# Fitting a minibinder to an aromatic surface

Exposed aromatic rings pose a chemical problem for a binder. It has to cover them with nonpolar side chains while leaving the polar groups nearby with partners or with water. The target here, a VOC domain-containing protein from Bacillales, presents such a site: strands and loops rich in phenylalanine, with arginine, glutamine and aspartate close by.

Target sequence: MKTPIQNRIHTIFIHVSDLKASAHWYADLLGQEVDLDDVTRPVHTIPVADYTSLTLDAGPEGEHKDIVPARFPIFNFHADDIHEAHGYVEGIGIEVVQPITSFDDFSFFTVKDPDGHLIMICTG

Starting binder: QSSYPPTEEDKQSAIAWLGFIADQVTNEEKLRELIKEQSADFSDADKEEITRTVIERFKERNSQ

Structure prediction before any mutation:
Amino acid sequence: MKTPIQNRIHTIFIHVSDLKASAHWYADLLGQEVDLDDVTRPVHTIPVADYTSLTLDAGPEGEHKDIVPARFPIFNFHADDIHEAHGYVEGIGIEVVQPITSFDDFSFFTVKDPDGHLIMICTG
Amino acid sequence: QSSYPPTEEDKQSAIAWLGFIADQVTNEEKLRELIKEQSADFSDADKEEITRTVIERFKERNSQ
């Protein structure tokens, strides 16, 4: 039976404590530019593909979120060359919390965002 | 903010994530090393359960 729901993820929501700091961090990770003057509560949306985006959610002005990151990654970004991606993130000062782990045709590493969210980058 | 001991939900999350890795790989020895690293904060009983469950999944996918 054909579903009316398209088989693609439209939005991933990431709860953050400091919207401007996180917007800058994700822009650096993804090689995008951001005008921090345009980054205002409650949310900031970052395009990652034609129909998919990340929405950073800090909540309304004055709200404090108690963020408890998942203990393991819940999604990942892709890279064609894991060593090039690892060199890039280290070169811009992003903390690598899981070093490159390589199996035959699958490799990955994990970084930590400003709130402790685990961001996995993998091949495959 | 503060560290906490792993919960039952954390154990199930470890199994799920390591199971995803197990589906991607063929090297059992290296998979066992990753499991040991990733389960270090769990109790000995939970480490054993995580290892057994993930390795059984790995072996089923790689058996003839």

All structures and binding effects below come from computed models of the interface, and none is measured.

The binder is a helical protein of 64 residues, and every target residue named here has a number above 64. Helices 1 and 2, with their adjoining loops, cover target F72, F103, F106 and F108, while the N-terminal region meets target R71. Each design is made from the baseline, the best design so far, and is compared with it.

## Around the target's phenylalanines

Design 1. Do V25I, D41N and F42W make this a weaker binder of the target?

Prediction: Yes, far weaker. In the baseline, loop residues V25 and F42 rest against target F103 and F72 respectively, and D41 only grazes target R71. The variant has no reliable modelled placement. Larger side chains may crowd the two rings, but the changes cannot be judged separately.

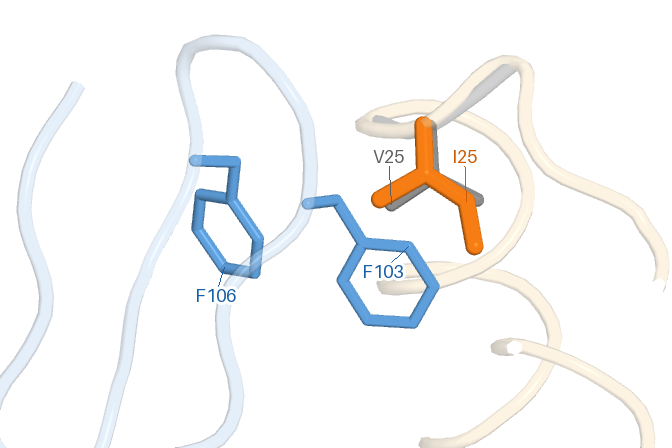
V25I laid onto the baseline pose near target F103 and F106, with the old side chain gray, the new one orange and target residues blue. Each close-up shows one of several predicted models, with close polar atoms joined by dashes; a bond that most other predictions lack is treated as absent in the text.

Design 2. For binding to the target, is the P6T, L34Y, F42Y variant an upgrade or a downgrade?

Prediction: A downgrade. Binder P6 normally lies against target R71, L34 against F103 and F108, and F42 against F72. The new contacts are uncertain. Each change adds a hydroxyl to a nonpolar side chain, which could be costly if it is buried without a partner.

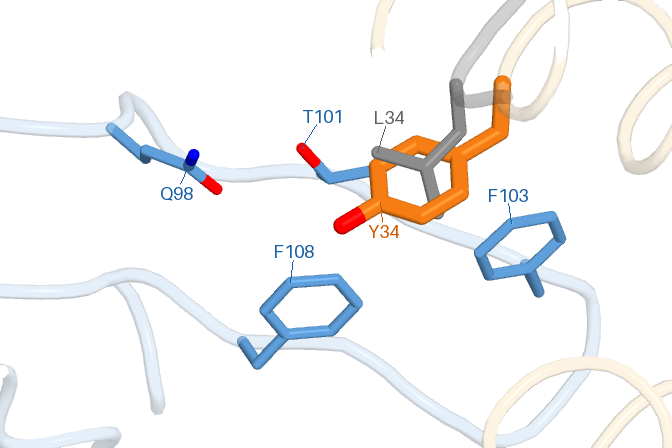
L34Y beside target Q98, T101, F103 and F108.

Design 3. Could D10S, I21V and Q24A give the binder a tighter hold?

Prediction: No, a much looser hold. Along helix 1, D10 forms a salt bridge with target R71, I21 touches F103, F106 and F108, and Q24 meets F106. No dependable pose emerges. All three side chains shrink, so lost charge pairing and lost packing are both plausible causes.

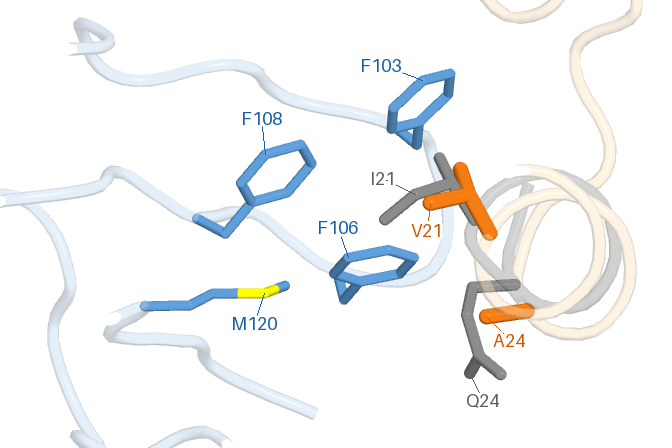
I21V and Q24A with target F103, F106, F108 and M120.

Design 4. Would the binder bind better or worse after N27L, L31W and E37N?

Prediction: Far worse. Loop residue N27 and helix 2 residue L31 only brush target F103, and E37 hardly reaches target Q98. These faint contacts do not explain the loss, and the variant's pose is too uncertain to help.

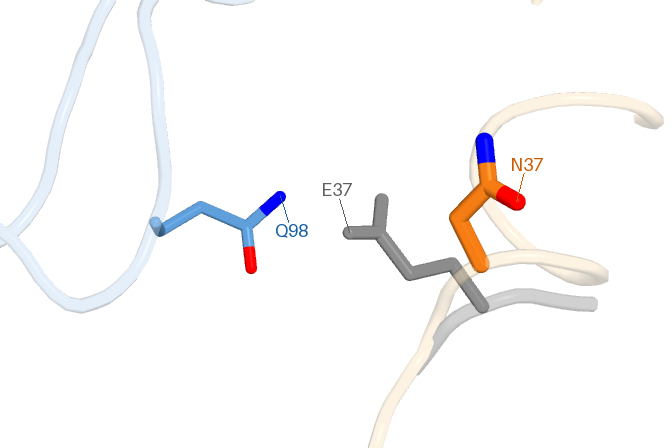
E37N overlaid on the baseline pose beside target Q98.

Design 5. Do V25L, L34D and D41E reduce the binder's affinity?

Prediction: Yes, sharply, leaving no trustworthy pose. Baseline V25 and L34 both cover target F103, L34 also meets F108, and D41 skims R71. Placing a carboxylate against aromatic rings at position 34 is the likeliest cost, though the other changes may contribute.

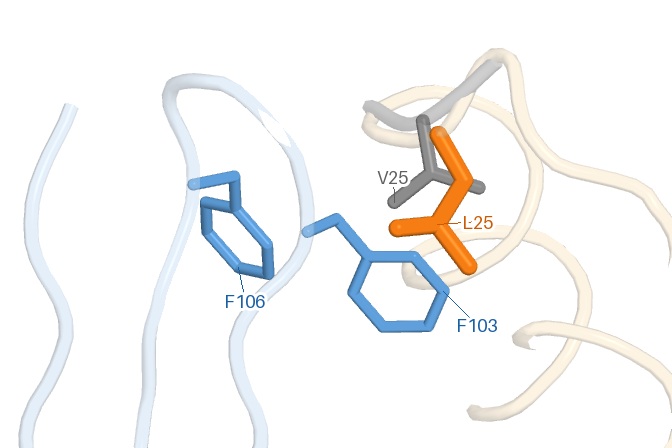
V25L superimposed on the baseline pose near target F103 and F106.

Design 6. Does L34A alone make this a weaker binder?

Prediction: Yes, much weaker. Leucine reaches from helix 2 to target F103 and F108, whereas the alanine variant cannot be placed with confidence. This single change shows that position 34 matters in the models, probably because a methyl group cannot fill the space beside those rings.

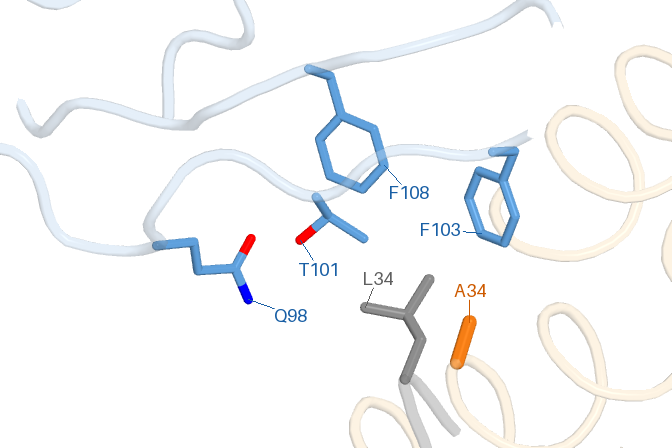
L34A with target Q98, T101, F103 and F108.

## Helix 1 and its flanking loops

Design 7. Is the W17D, K30I, F42L variant an upgrade or a downgrade for binding?

Prediction: A large downgrade. Binder W17 nestles among target F72, P73, F108 and M120. K30 hydrogen-bonds to the backbone of target S102 and leans on F103, while F42 meets F72. The new arrangement is unresolved, but the changes put a charge in a nonpolar patch and remove both a hydrogen-bond donor and aromatic surface. Any of these could hurt.

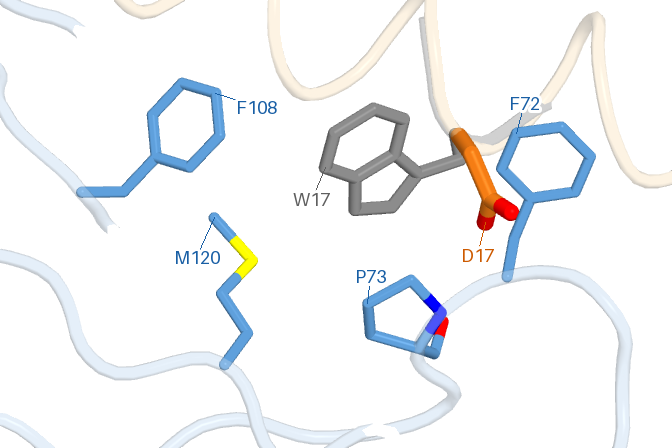
W17D laid onto the baseline pose among target F72, P73, F108 and M120.

Design 8. Could Y4R, P6A and Q24M tighten the binder's hold?

Prediction: No, the hold loosens. Baseline Y4 and P6 lie against target R71, with a backbone hydrogen bond between Y4 and R71, and Q24 touches F106. Arginine at position 4 might repel R71, although there is no reliable pose to check this against.

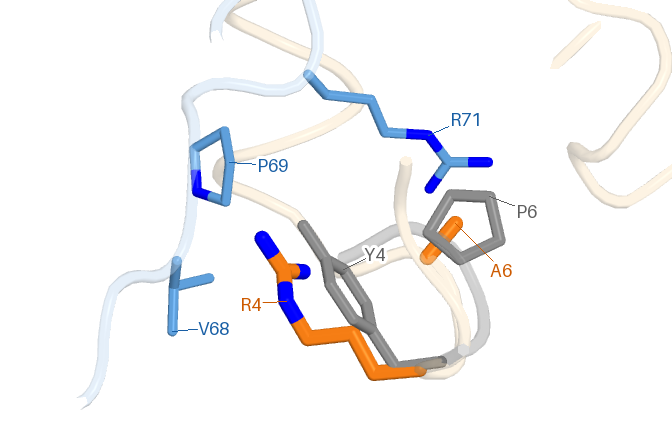
Y4R and P6A near target V68, P69 and R71.

Design 9. Would the binder bind better or worse after S13G, W17Y and Q24N?

Prediction: Better. Y17 keeps tryptophan's contacts with target F72, P73 and M120, gives up F108, and gains a hydrogen bond to Q98. Position 13 still just grazes F72, N24 still meets F106, and binder F20 now reaches M120. A smaller ring with a polar tip may suit this border between nonpolar and polar surface, but no single change can take the credit. All three enter the baseline.

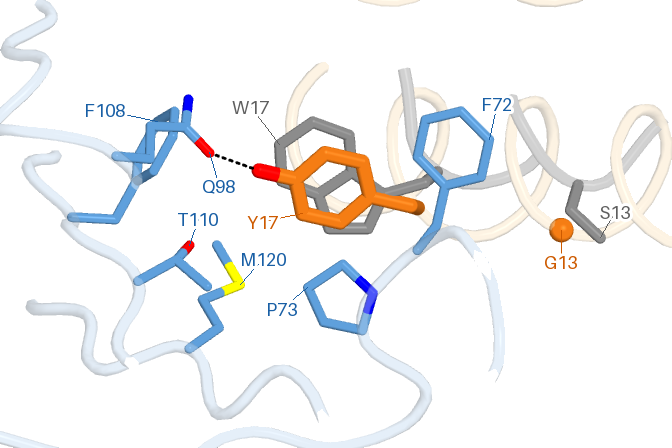
W17Y and S13G with target F72, P73, Q98, F108, T110 and M120.

Design 10. Do P6Q, N24D and D41A reduce affinity for the target?

Prediction: Yes, greatly. In this baseline, P6 rests on target R71, D41 forms a salt bridge with it, and N24 lies against F106. The variant finds no convincing placement. Alanine cannot keep the salt bridge, and aspartate may be poorly tolerated beside the ring.

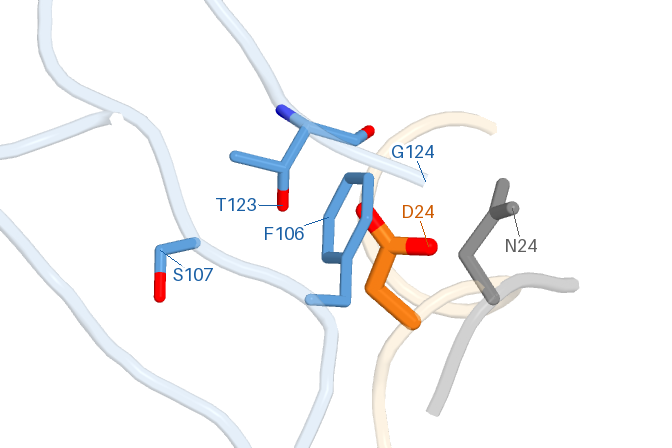
N24D overlaid on the baseline pose near target F106, S107, T123 and G124.

Design 11. Do Y17W, N27D and T53A weaken binding?

Prediction: Yes, binding is weaker. The restored tryptophan regains target F108 but loses the hydrogen bond to Q98, and binder V25 loses contact with F106. Position 27 still only brushes F103, and position 53 in helix 3 has no steady target contact. The result fits a preference for tyrosine at 17 without isolating it.

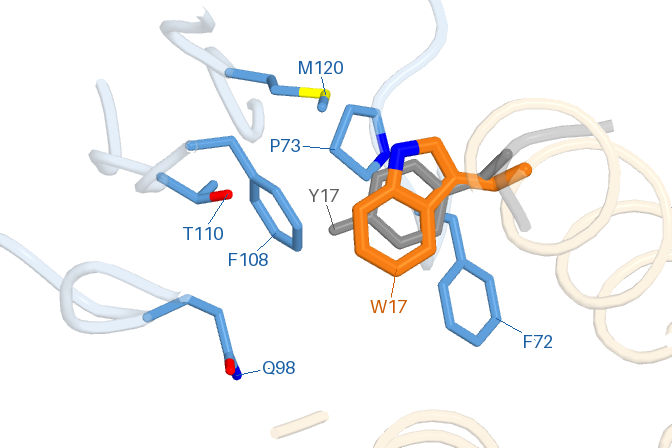
Y17W among target F72, P73, Q98, F108, T110 and M120.

Design 12. For binding, is the P6R, I21R, V25T variant an upgrade or a downgrade?

Prediction: A severe downgrade, with no credible pose. Baseline I21 sits among target F103, F106 and F108, V25 covers F103 and F106, and P6 meets R71. Arginine at 21 probably buries a charge, threonine adds polarity beside the rings, and arginine at 6 may repel R71.

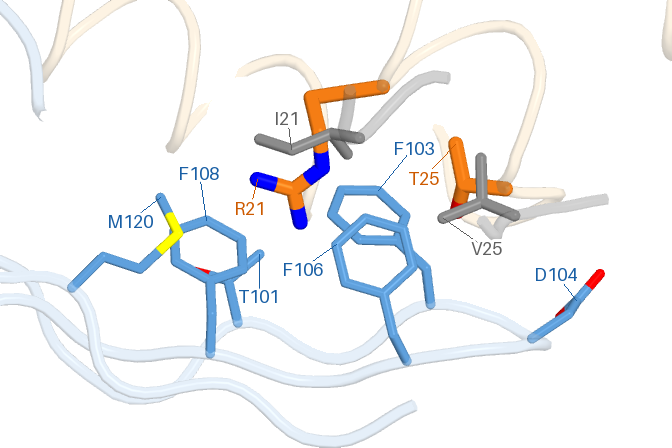
I21R and V25T with target T101, F103, D104, F106, F108 and M120.

Design 13. Could P6Q, N24L and K30R give a tighter hold on the target?

Prediction: No, a far looser one. The replaced residues contact target R71, F106 and F103 respectively, and K30 also bonds to the S102 backbone. Arginine keeps the charge but may not reproduce lysine's geometry. With the new contacts uncertain, the cause stays open.

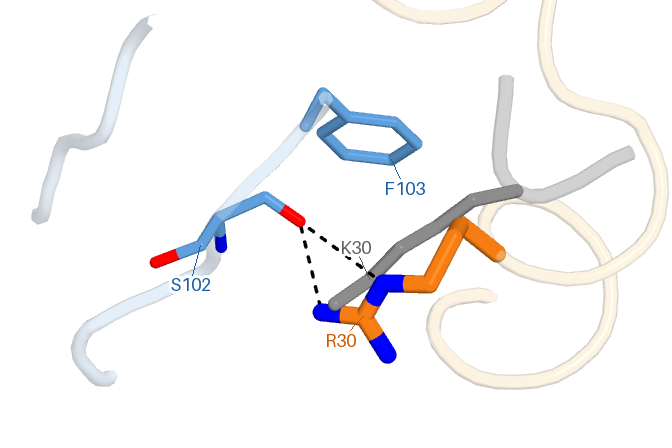
K30R beside target S102 and F103.

## The loops at the rim

Design 14. Would the binder bind better or worse after S2Y?

Prediction: Better. Serine in the N-terminal loop scarcely reaches target R71, whereas tyrosine lies against it and hydrogen-bonds to its backbone. Binder Y4 also gains packing against R71, although the D41 salt bridge and the V25 contact with F106 disappear. Aromatic rings pair well with arginine's flat, charged group, which may explain the net gain. S2Y joins the baseline.

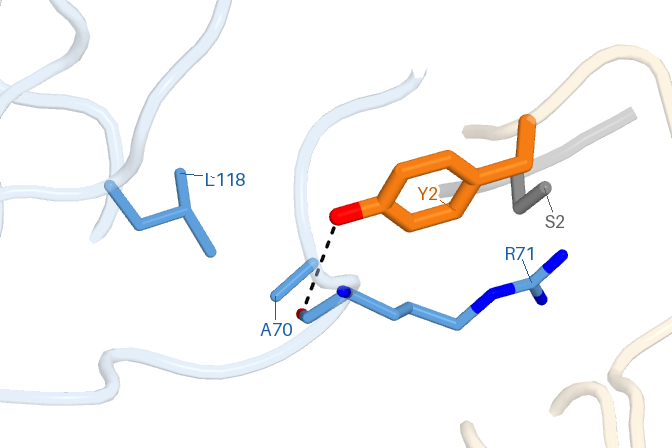
S2Y near target A70, R71 and L118.

Design 15. Does N27D reduce the binder's affinity?

Prediction: No, it leaves it about as it is. Either side chain only grazes target F103, and binder V25 regains F106 without a clear benefit. The added charge probably stays exposed to water. The baseline keeps N27.

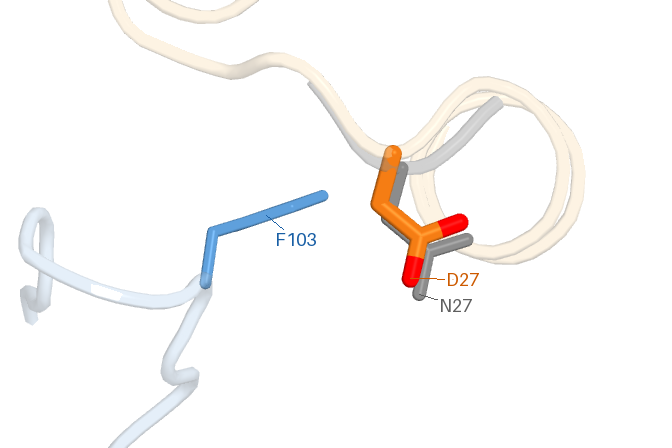
N27D beside target F103.

## Where the helices meet the target's strands

Design 16. Do A14R, F20H and Q38N make this a weaker binder?

Prediction: Yes, far weaker. Baseline A14 sits against target F72, F20 covers F106 and M120, and Q38 hydrogen-bonds to Q98. The variant has no well-defined pose. Arginine may be too bulky at 14, histidine too polar at 20, or asparagine too short at 38.

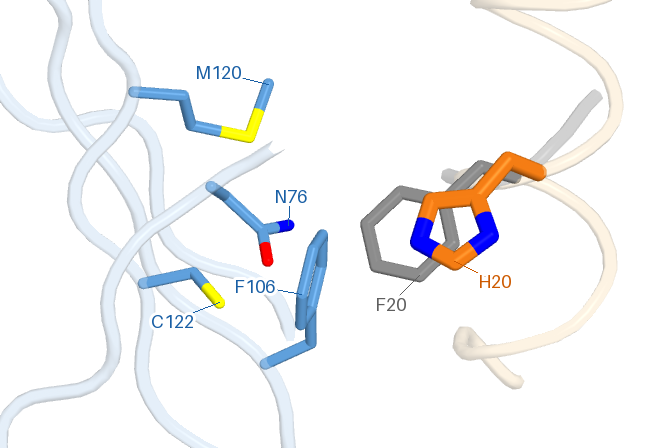
F20H with target N76, F106, M120 and C122.

Design 17. Is the D10N, Y17F, K30R variant an upgrade or a downgrade for binding?

Prediction: A large downgrade. D10N removes the charge that pairs with target R71, and K30R alters the donor to the S102 backbone. Y17 touches F72, P73 and M120 but shows no bond to Q98 in this baseline, so losing its hydroxyl is not an obvious explanation. Each change is chemically modest, yet together they leave no reliable pose.

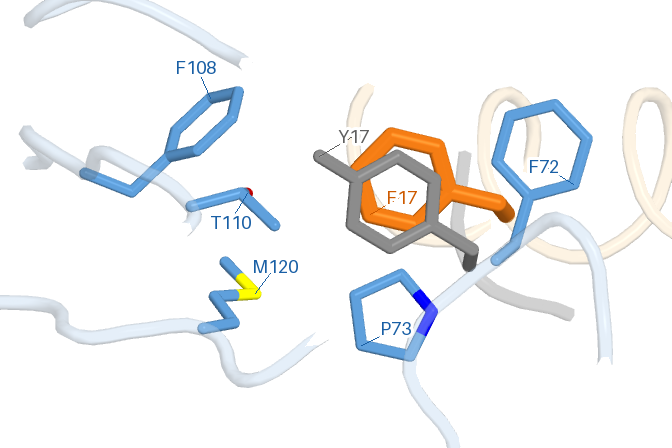
Y17F among target F72, P73, F108, T110 and M120.

Design 18. Could P6K, Y17M and Q38F strengthen the binder's hold?

Prediction: No, the hold is much looser, and the new contacts are uncertain. Lysine brings a like charge to where P6 meets target R71. Methionine removes the ring that covers F72, P73 and M120, and phenylalanine cannot keep the hydrogen bond from Q38 to target Q98. Each could contribute.

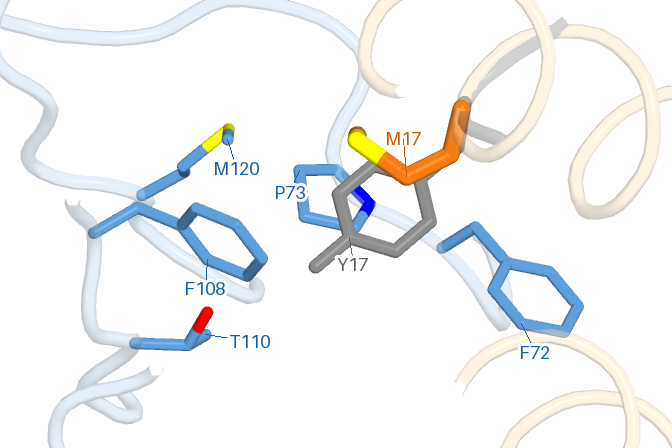
Y17M laid onto the baseline pose with target F72, P73, F108, T110 and M120.

Design 19. Would the binder bind better or worse after N27D, E37Q and R57V?

Prediction: Better. In helix 2, Q37 hydrogen-bonds to target Q98, which glutamate hardly reaches. D27 only brushes F103, and position 57 in helix 3 has no steady target contact. Binder F20 gains C122, and V25 regains F106. An amide can both donate and accept hydrogen bonds, which may suit Q98. N27D alone makes little difference, but the effects of E37Q and R57V are not separated. All three are kept.

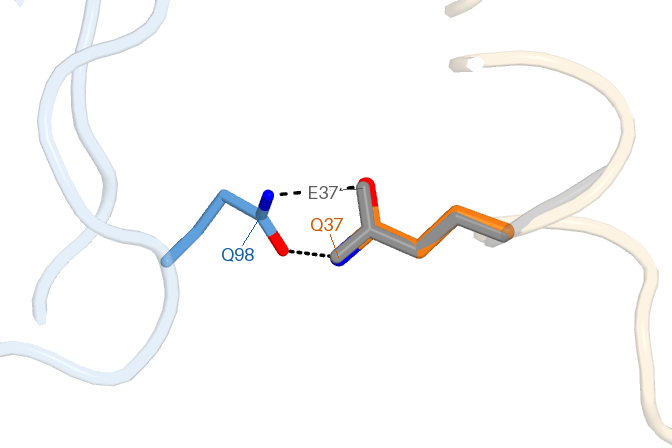
E37Q beside target Q98.

## The whole interface

Design 19 is the best overall and is predicted to bind far better than the starting binder. It carries S2Y, S13G, W17Y, Q24N, N27D, E37Q and R57V.

Final binder: QYSYPPTEEDKQGAIAYLGFIADNVTDEEKLRELIKQQSADFSDADKEEITRTVIEVFKERNSQ

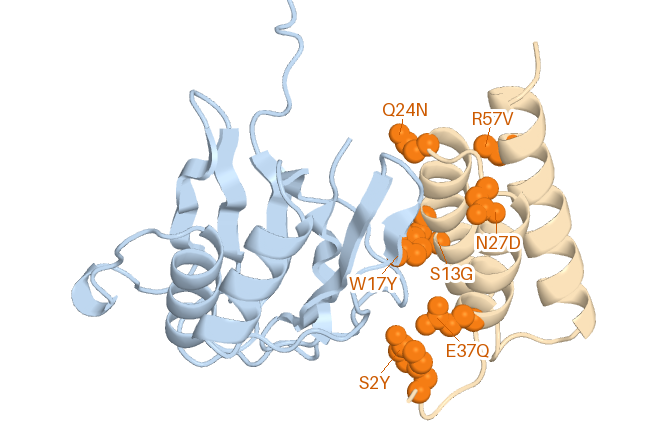
The final complex, with the target pale blue, the binder pale orange and side chains that differ from the start as orange spheres.

The predictions favor a nonpolar center on the binder. I21, V25 and L34 supply aliphatic side chains around target F103, F20 covers F106, M120 and C122, and Y17 joins the small A14 and aromatic F42 at F72. The case for leucine over alanine at 34 rests on a single change. The other preferences here are inferred from contacts and grouped changes.

At the rim, the predictions favor tyrosine at position 2, which joins Y4, P6 and the acidic D10 around target R71. The best model also has hydrogen bonds from T26 to target D104, from K30 to the S102 backbone, and from the amides Q37 and Q38 to Q98.

The models disfavor designs that put charges at 17, 21 or 34, shrink the central aliphatic side chains, or bring positive residues beside target R71. They favor keeping the target's rings covered while giving the polar groups around them suitable partners.